Mutating an antibody Fv against HicB

The target is the bacterial pilus assembly protein HicB, possibly a single domain of it, with its residues written without a prefix: MKPEDRYHRFVRWSDEDQCYIGYCPDLYFGGTCHGEQEEATYAELCSIVRDEIAHRLAKGEVLPKPAVRATRDLDFAAA

The starting Fv, with heavy (H:) and light (L:) chains each numbered sequentially: VH: QVQLQQSDAELVKPGASVKISCKASGYTFRMNWDHWAKQKPEQGLEWIGYINSDKGKAKYNEKFKGKATLTADKSSSTAYMQLNSLTSEDSAVYFCKREQEPHWGQGTTLTVSS VL: DIQMTQSPASLSVSVGETVTITCRASENIDDELAWYQQKQGKSPQLLVYAASKLVDGVPSRFSGSGSGTQYSLKINSLQSEDFGSYYCQHYLSSPETFGGGTRLEIK

Backbone model:
């Protein structure tokens, strides 16, 4: 299992920005990337998360415990 | 880790304009949303708006439309806020923050005085 | 616009005590709520986002909770470095309004 596999990641549409925005709440407040295509935005998000984990591990940091779940309110309750 | 460095304090006359800068340094994301906030002495924080540095698109609190203009230069990792038609009500500390980062810029004090 | 009503406006407490600060949103904000600490003369810094997610490096004595329109920041066993001002902010939609703030002072 890769270190990043334990972190919930998702993409959602933003009416304000008129694009998809990628999120990984256990690692970041707010959005990390955006795009016009949902699947491409998710691939970019995965790349960002891998880079972050590599950066923290290179500095000898302990990775945060995953706390955010798909059922948390960071998922849309109603659109 | 990103550090946000704002431009120096400004003392200006009413009716003037000022442009405050916020330069990001260190490790950063490919996409950034830079937010701005205003804080008058012994008062709370007001959200001014944000700019998406990649799209160059800004969103504003209606209260600050016409007062503030947000821009960004992606190549220098610098966001800007211009404040127009200054009055004493614009005297405040102005902060920038990058959406993903827990630490804000250090603040830029603006004093509008006749 | 979503209004954030924060209470109390100020609080005088001793080191070692437990404090709870609350924010009420005028409408459901779906846990899109952040808490900031601002020490006097300094810029704010993020403590909690997503209502309950603690930023790395923030001591575990801080915790966020709540849902819908009611949210709380709790500080267990206060330390001397915890005194200052605290703000909530929603980020569901523009404008991303702040609460009025809570000044936490040593008794």

All structures and binding outcomes here are computed predictions, and none has been tested by experiment.

Step 1. In CDR-H2, H:K55 pairs with E36, touches H34 and hydrogen-bonds to the D17 backbone. Framework residue L:Y49 lies against the loop residues P25, Y28 and F29, bonding to the P25 backbone. What happens with H:K55R and L:Y49E? Result: a predicted loss against the starting design, which remains the reference. No reliable pose emerges. Arginine preserves the charge, so the likelier problem is glutamate on a largely nonpolar patch.

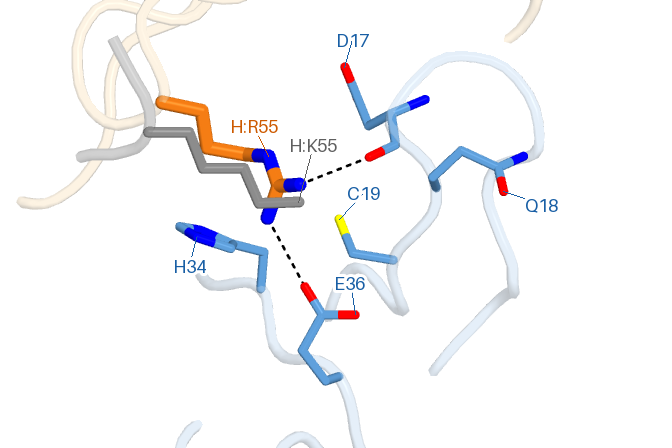
H:K55R near D17, H34 and E36, with the old side chain gray, the new one orange and target residues blue. In every panel, a dashed line is a polar contact in that particular model; only those that persist from model to model count as bonds in the text.

Step 2. H:F29, in CDR-H1, rests on the target's Y28. How does H:F29W fare alongside L:Y49D, which replaces the ring covering P25, Y28 and F29? Result: predicted affinity falls, and the pose is again uncertain. Burying an acid is a plausible cost, though the bulkier tryptophan may contribute.

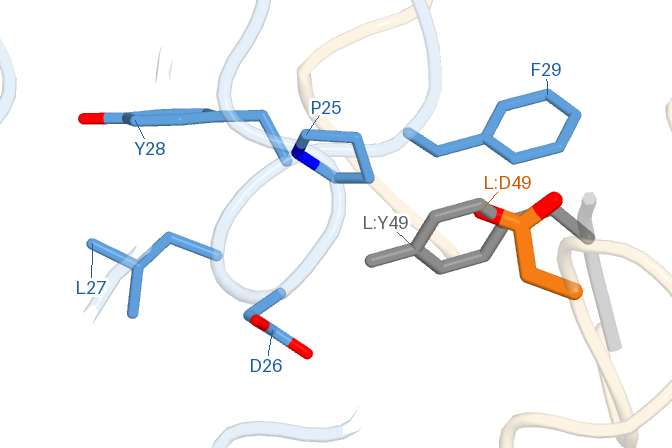
L:Y49D beside the target loop from P25 to F29.

Step 3. In CDR-H1, H:R30 forms salt bridges with E44 and D51, while H:W33 bonds to D17 and covers I21, G31, T32 and H34. In CDR-L2, L:K53 pairs with D26. What follows from H:R30K, H:W33R and L:K53V? Result: a predicted gain, and the new reference. The pose shifts. H:K30 keeps E44 and reaches C33 and H34, H:R33 forms a salt bridge with D17, and L:V53 touches D26. H:M31 picks up I21 and G31, and H:N52 bonds to D17, although hydrogen bonds to E16 disappear. Charge pairing at D17 may help, but the mutations cannot be credited separately.

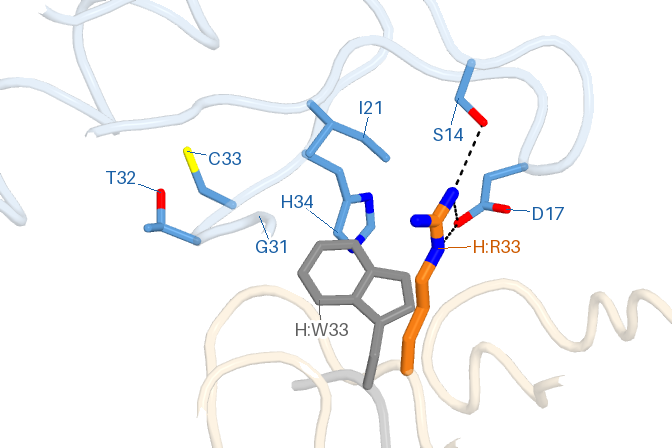
H:W33R among D17, I21, T32 and H34.

Step 4. H:R33 pairs with D17, H:Y50 in CDR-H2 hydrogen-bonds to it, and L:Y49 contacts Y28 and F29. What do H:R33I, H:Y50N and L:Y49L do? Result: a large predicted loss, with no dependable pose. Isoleucine cannot pair with an acid and asparagine has less reach than tyrosine, so D17 probably loses support while the nonpolar loop loses its covering ring.

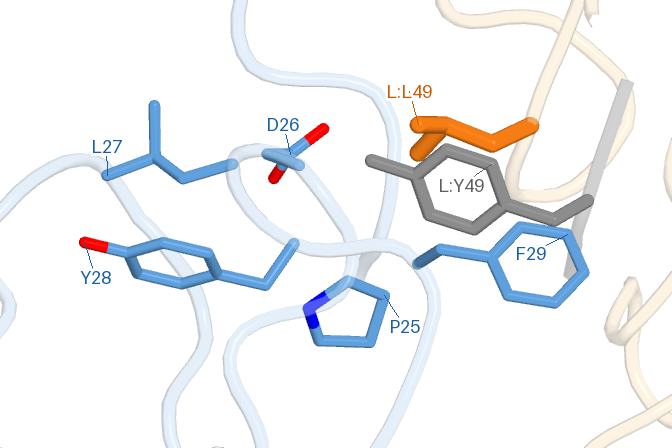
L:Y49L next to P25, Y28 and F29.

Step 5. H:N52, in CDR-H2, bonds to D17, and L:E32, in CDR-L1, forms a salt bridge with R12 on a target strand. How do the smaller side chains of H:N52S and L:E32T compare? Result: predicted affinity falls sharply, and the complex cannot be placed with confidence. Serine may be too short for D17, and threonine lacks the charge that complements R12.

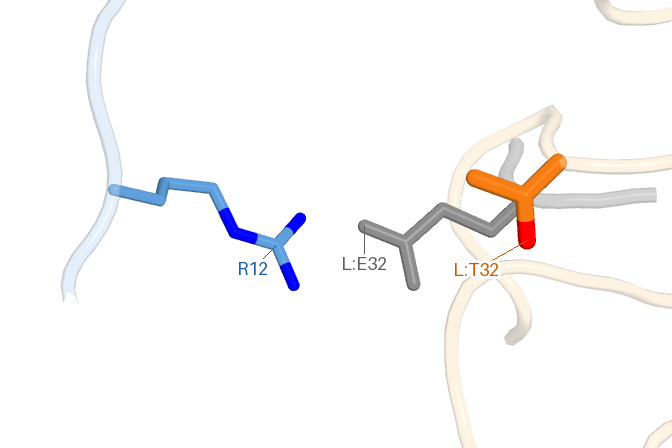
L:E32T opposite the target's R12.

Step 6. L:A34, in CDR-L1, touches the target's F29, and L:Y49 touches both Y28 and F29. What is the effect of L:A34H with L:Y49F? Result: the pair is computed to be unfavorable and yields no trustworthy pose. Histidine may crowd the space that alanine leaves for F29, while phenylalanine gives up a hydrogen-bonding group.

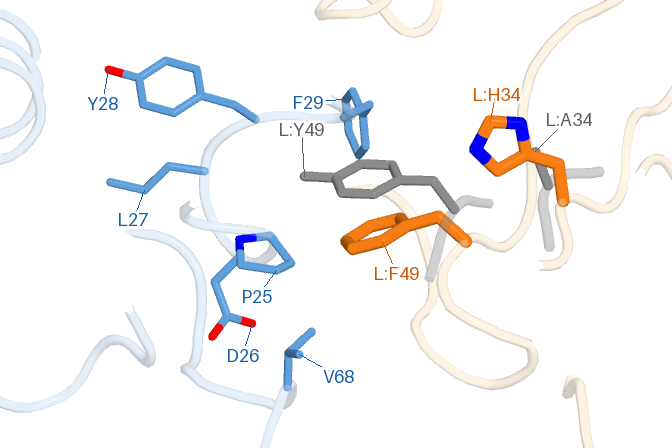
L:Y49F and L:A34H near P25, Y28 and F29.

Step 7. H:M31, in CDR-H1, lies across I21, G31, C33 and H34, with a backbone bond to T32. H:K55 now touches C19 and H34 and pairs with E36. What comes of H:M31L with H:K55R? Result: predicted affinity rises, and this becomes the reference. H:L31 covers the same patch, though the T32 bond is not seen here. H:R55 retains C19 and E36 and bonds to the backbone of D17 and Q18. Leucine's lower flexibility and arginine's extra donors could both help, which suggests that L:Y49E was the liability in step 1.

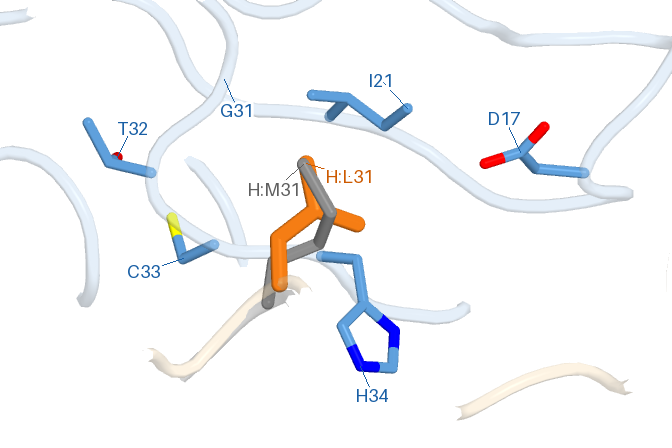
H:M31L against I21 and the stretch from G31 to H34.

Step 8. H:L31 sits on I21, G31, C33 and H34, whereas L:D31, in CDR-L1, has no steady partner. Where do H:L31Q and L:D31K lead? Result: the design scores below the reference. H:Q31 keeps those contacts, adds T32 and bonds to H34, and L:K31 grazes A67. H:D54 and H:Q100 also gain hydrogen bonds, but H:K30 lets go of C33 and H34. The new bonds may not repay that loss and the burial of a polar amide.

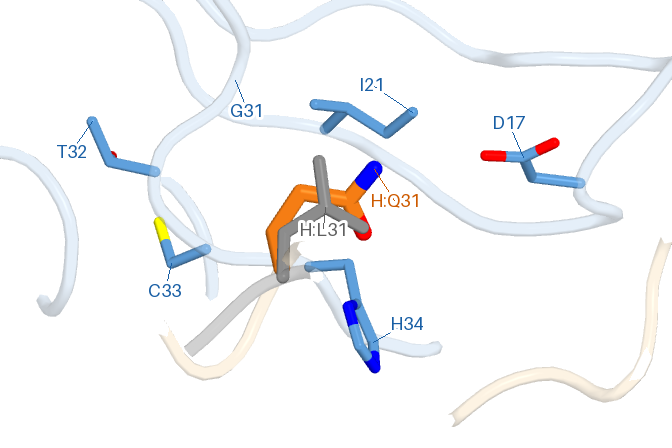
H:L31Q near I21, T32, C33 and H34.

Step 9. In CDR-L2, L:A50 only brushes P25 and V68, and L:S52 only brushes A67. What if both grow, through L:A50L and L:S52L? Result: the pair is predicted to weaken binding. L:L50 settles against P25 and L:L52 against A67, so the contacts look fuller and do not explain the loss.

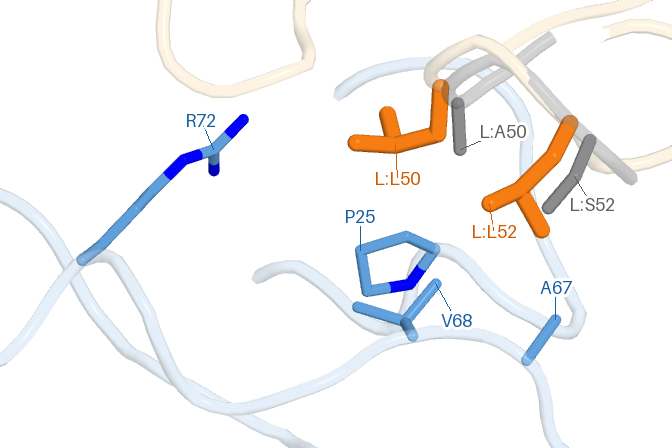
L:A50L and L:S52L near P25, A67 and V68.

Step 10. H:R33 holds its salt bridge with D17, and L:L92, in CDR-L3, leans on Y23. How do H:R33M and L:L92D fare? Result: a large predicted loss. H:M33 scarcely reaches D17, and L:D92 has no steady contact. H:N52 also releases D17, and H:K30 loses its bond to H34. As in step 4, position H:33 can no longer bond to the acid, which probably loosens the surrounding network.

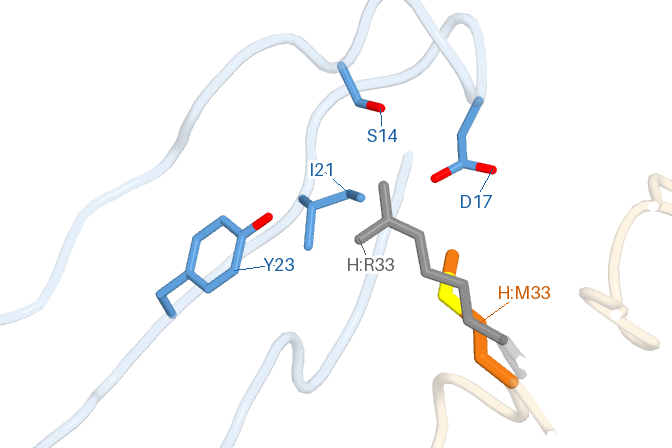
H:R33M near D17, I21 and Y23.

Step 11. L:D56, in CDR-L2, pairs with R56 on a target helix, and L:L92 touches Y23. What changes with L:D56W and L:L92I? Result: predicted affinity is about the same, and the reference stays. Neither new residue makes a lasting contact. Both original contacts therefore look dispensable, which points to H:R33M as the main cost in step 10, although aspartate at L:92 could carry its own penalty.

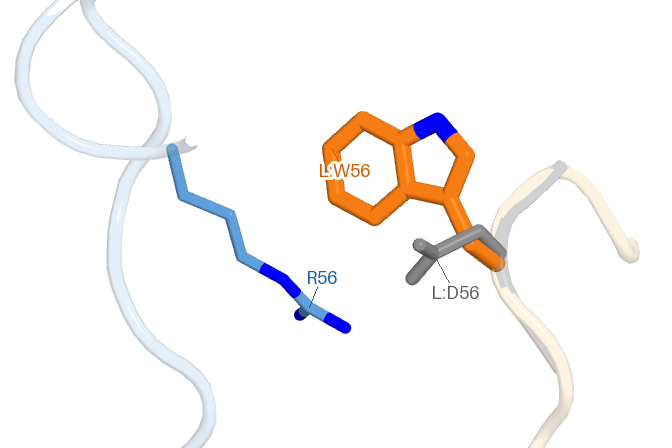
L:D56W opposite the target's R56.

Step 12. H:E99, in CDR-H3, lies against G30 and bonds to the G31 backbone. L:Y91, in CDR-L3, contacts the target's F29. What about H:E99L with L:Y91W? Result: the design scores far below the reference, and no convincing pose is found. Leucine's side chain cannot bond to the backbone that these glycines expose, and tryptophan may fit less well beside F29.

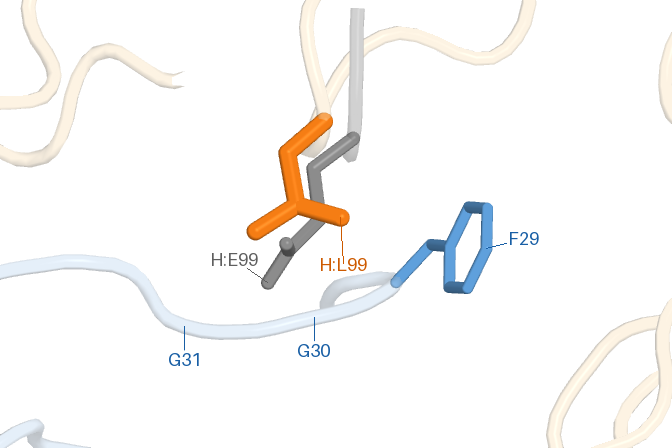
H:E99L beside the target's F29, G30 and G31.

Step 13. H:L31 covers the patch around I21 and C33, and L:A34 touches F29. L:Y49 now bonds to the backbone of P25, L27 and Y28 while contacting Y28 and F29. What happens when all three enlarge, with H:L31Y, L:A34L and L:Y49W? Result: predicted affinity drops steeply, leaving the pose unresolved. Crowding is a reasonable inference, especially with two larger side chains converging on F29.

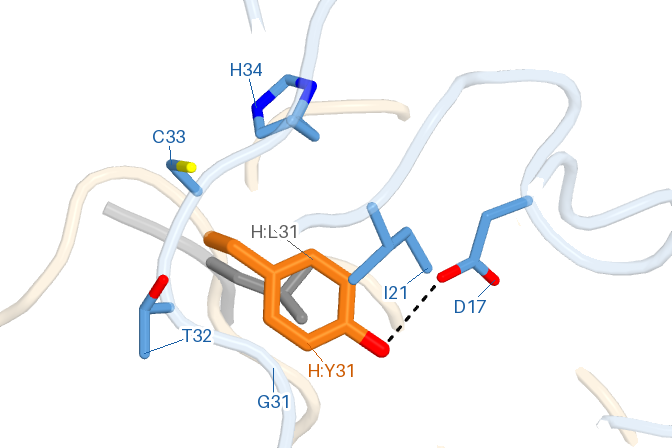
H:L31Y facing I21, G31, C33 and H34.

Step 14. L:A34 and L:Y49 both border the target's F29, with the tyrosine also bonding to that loop's backbone. What if one grows and the other shrinks, as in L:A34R and L:Y49S? Result: the combination is computed to be strongly unfavorable. L:R34 bonds to the F29 backbone, but L:S49 keeps only its F29 contact. L:Y91 loses F29 and H:K57 loses D17, while L:V55 reaches F29 and new bonds form to E16. These gains probably cannot make up for dismantling the aromatic pocket and placing a charge in it.

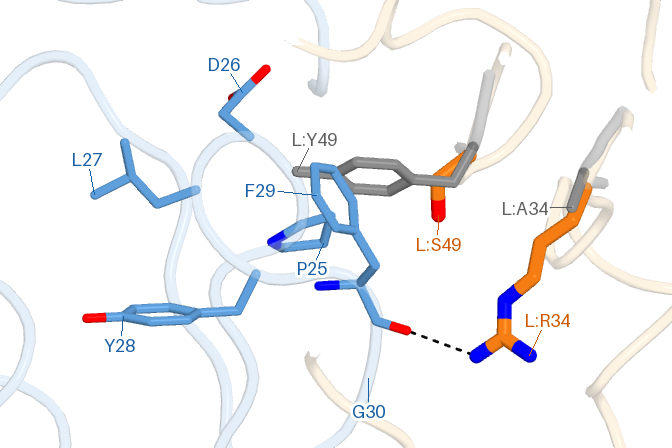
L:Y49S and L:A34R along the target loop from P25 to G30.

Step 15. H:D54, in CDR-H2, touches H34, L:Y91 touches F29, and L:L92 touches Y23. How do H:D54G, L:Y91W and L:L92F compare? Result: they are predicted to weaken binding greatly. L:W91 still meets F29, but H:G54 and L:F92 have no steady partners. H:K30 loses C33 and H34, and H:L31 loses H34 too. Since the Y23 contact seemed expendable in step 11, the weakened hold around H34 is a likely contributor.

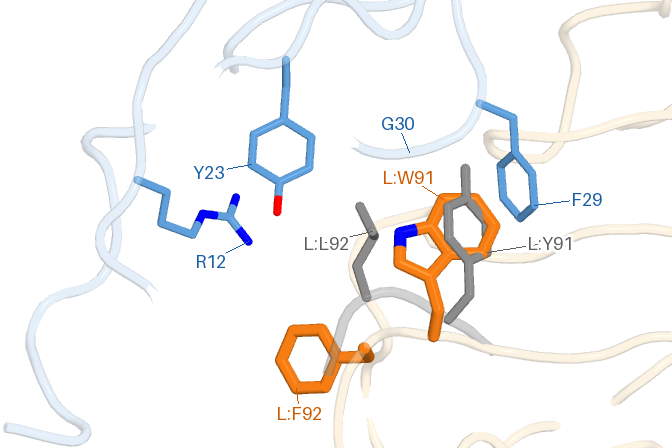
L:Y91W and L:L92F near R12, Y23 and F29.

Step 16. L:Y49 rests on Y28 and F29 and bonds to the loop backbone, while L:E96, in CDR-L3, has no steady target contact. What follows from L:Y49H and L:E96R? Result: a predicted gain, carried forward as the reference. L:H49 contacts P25 and F29 without the backbone bonds. L:R96 forms a salt bridge with E16, which also gains H:R33, H:Y50 and L:S94 as partners. Reversing a charge near the acidic loop plausibly drives the gain, and histidine, still a polar ring, may simply be tolerated. Neither mutation is tested alone.

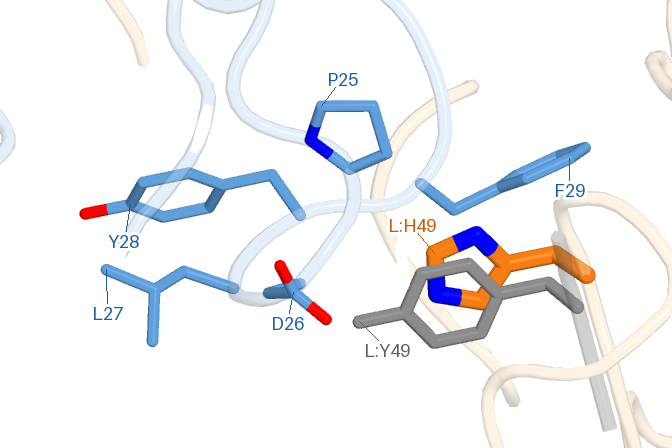
L:Y49H beside P25, Y28 and F29.

Step 17. H:F29 rests on Y28, H:Y50 contacts E16 and bonds to D17, and L:Y91 touches the target's F29. What is the effect of H:F29L, H:Y50I and L:Y91W? Result: predicted affinity falls. H:L29 keeps Y28 and adds T32, and L:W91 keeps F29, which H:K97 also reaches. However, H:I50 only skims E16, H:R55 loses Q18, and L:V53 loses D26. The missing bond to D17 is a likely cost, although every design containing L:Y91W also scores below its reference.

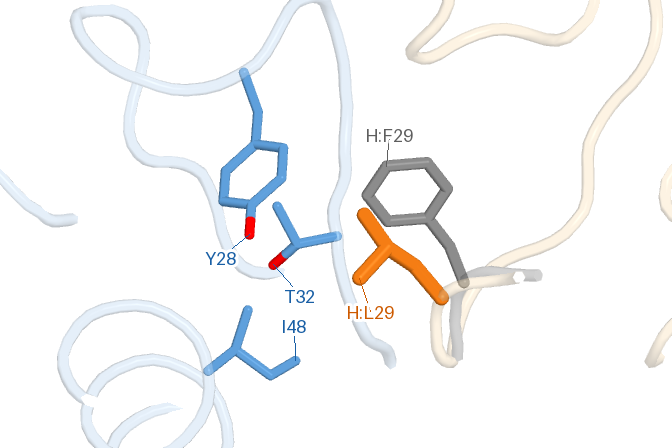
H:F29L near Y28, T32 and I48.

The best design is the reference from step 16, carrying H:R30K, H:M31L, H:W33R, H:K55R, L:Y49H, L:K53V and L:E96R. It scores far above the starting design, and its interface is predicted with confidence: VH: QVQLQQSDAELVKPGASVKISCKASGYTFKLNRDHWAKQKPEQGLEWIGYINSDRGKAKYNEKFKGKATLTADKSSSTAYMQLNSLTSEDSAVYFCKREQEPHWGQGTTLTVSS VL: DIQMTQSPASLSVSVGETVTITCRASENIDDELAWYQQKQGKSPQLLVHAASVLVDGVPSRFSGSGSGTQYSLKINSLQSEDFGSYYCQHYLSSPRTFGGGTRLEIK

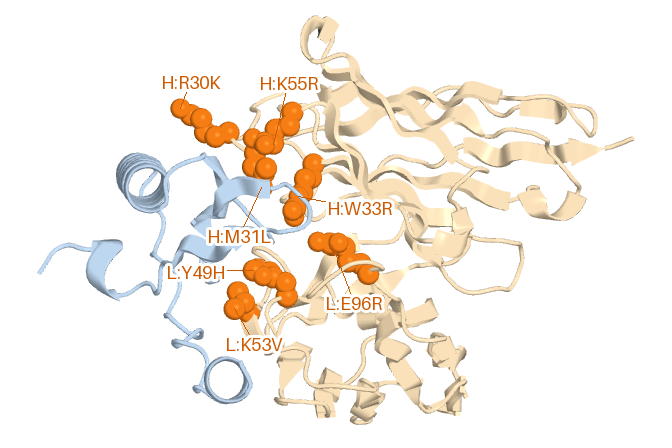
The final complex, with the target pale blue, the binder pale orange and side chains that differ from the start as orange spheres.

What does HicB want from a binder? Because mutations come in groups, individual preferences are inferences. At the acidic E16 and D17 loop, the predictions favor positive charges and hydrogen-bond donors: arginine at H:33 and L:96, supported by H:Y50 and H:N52. H:R55 reaches from that loop's backbone to E36.

Along the patch formed by I21 and G31 to H34, they favor a medium-sized nonpolar side chain such as H:L31, with H:K30 pairing with E44 and H:D54 staying against H34. H:E99 supplies a polar partner for the G31 backbone, and L:E32 an acid for R12.

Around the target's F29, they favor a close-fitting pocket: small L:A34, nonpolar L:L46, aromatic L:Y91 and a polar ring, histidine or tyrosine, at L:49. The contacts made by L:D56 and L:L92 appear optional.

The predictions disfavor acids at L:49, extra bulk around F29, and replacing the partners of D17 with side chains that cannot bond to it. Added contacts alone are a poor guide, since steps 8 and 9 both gain some while predicted affinity falls.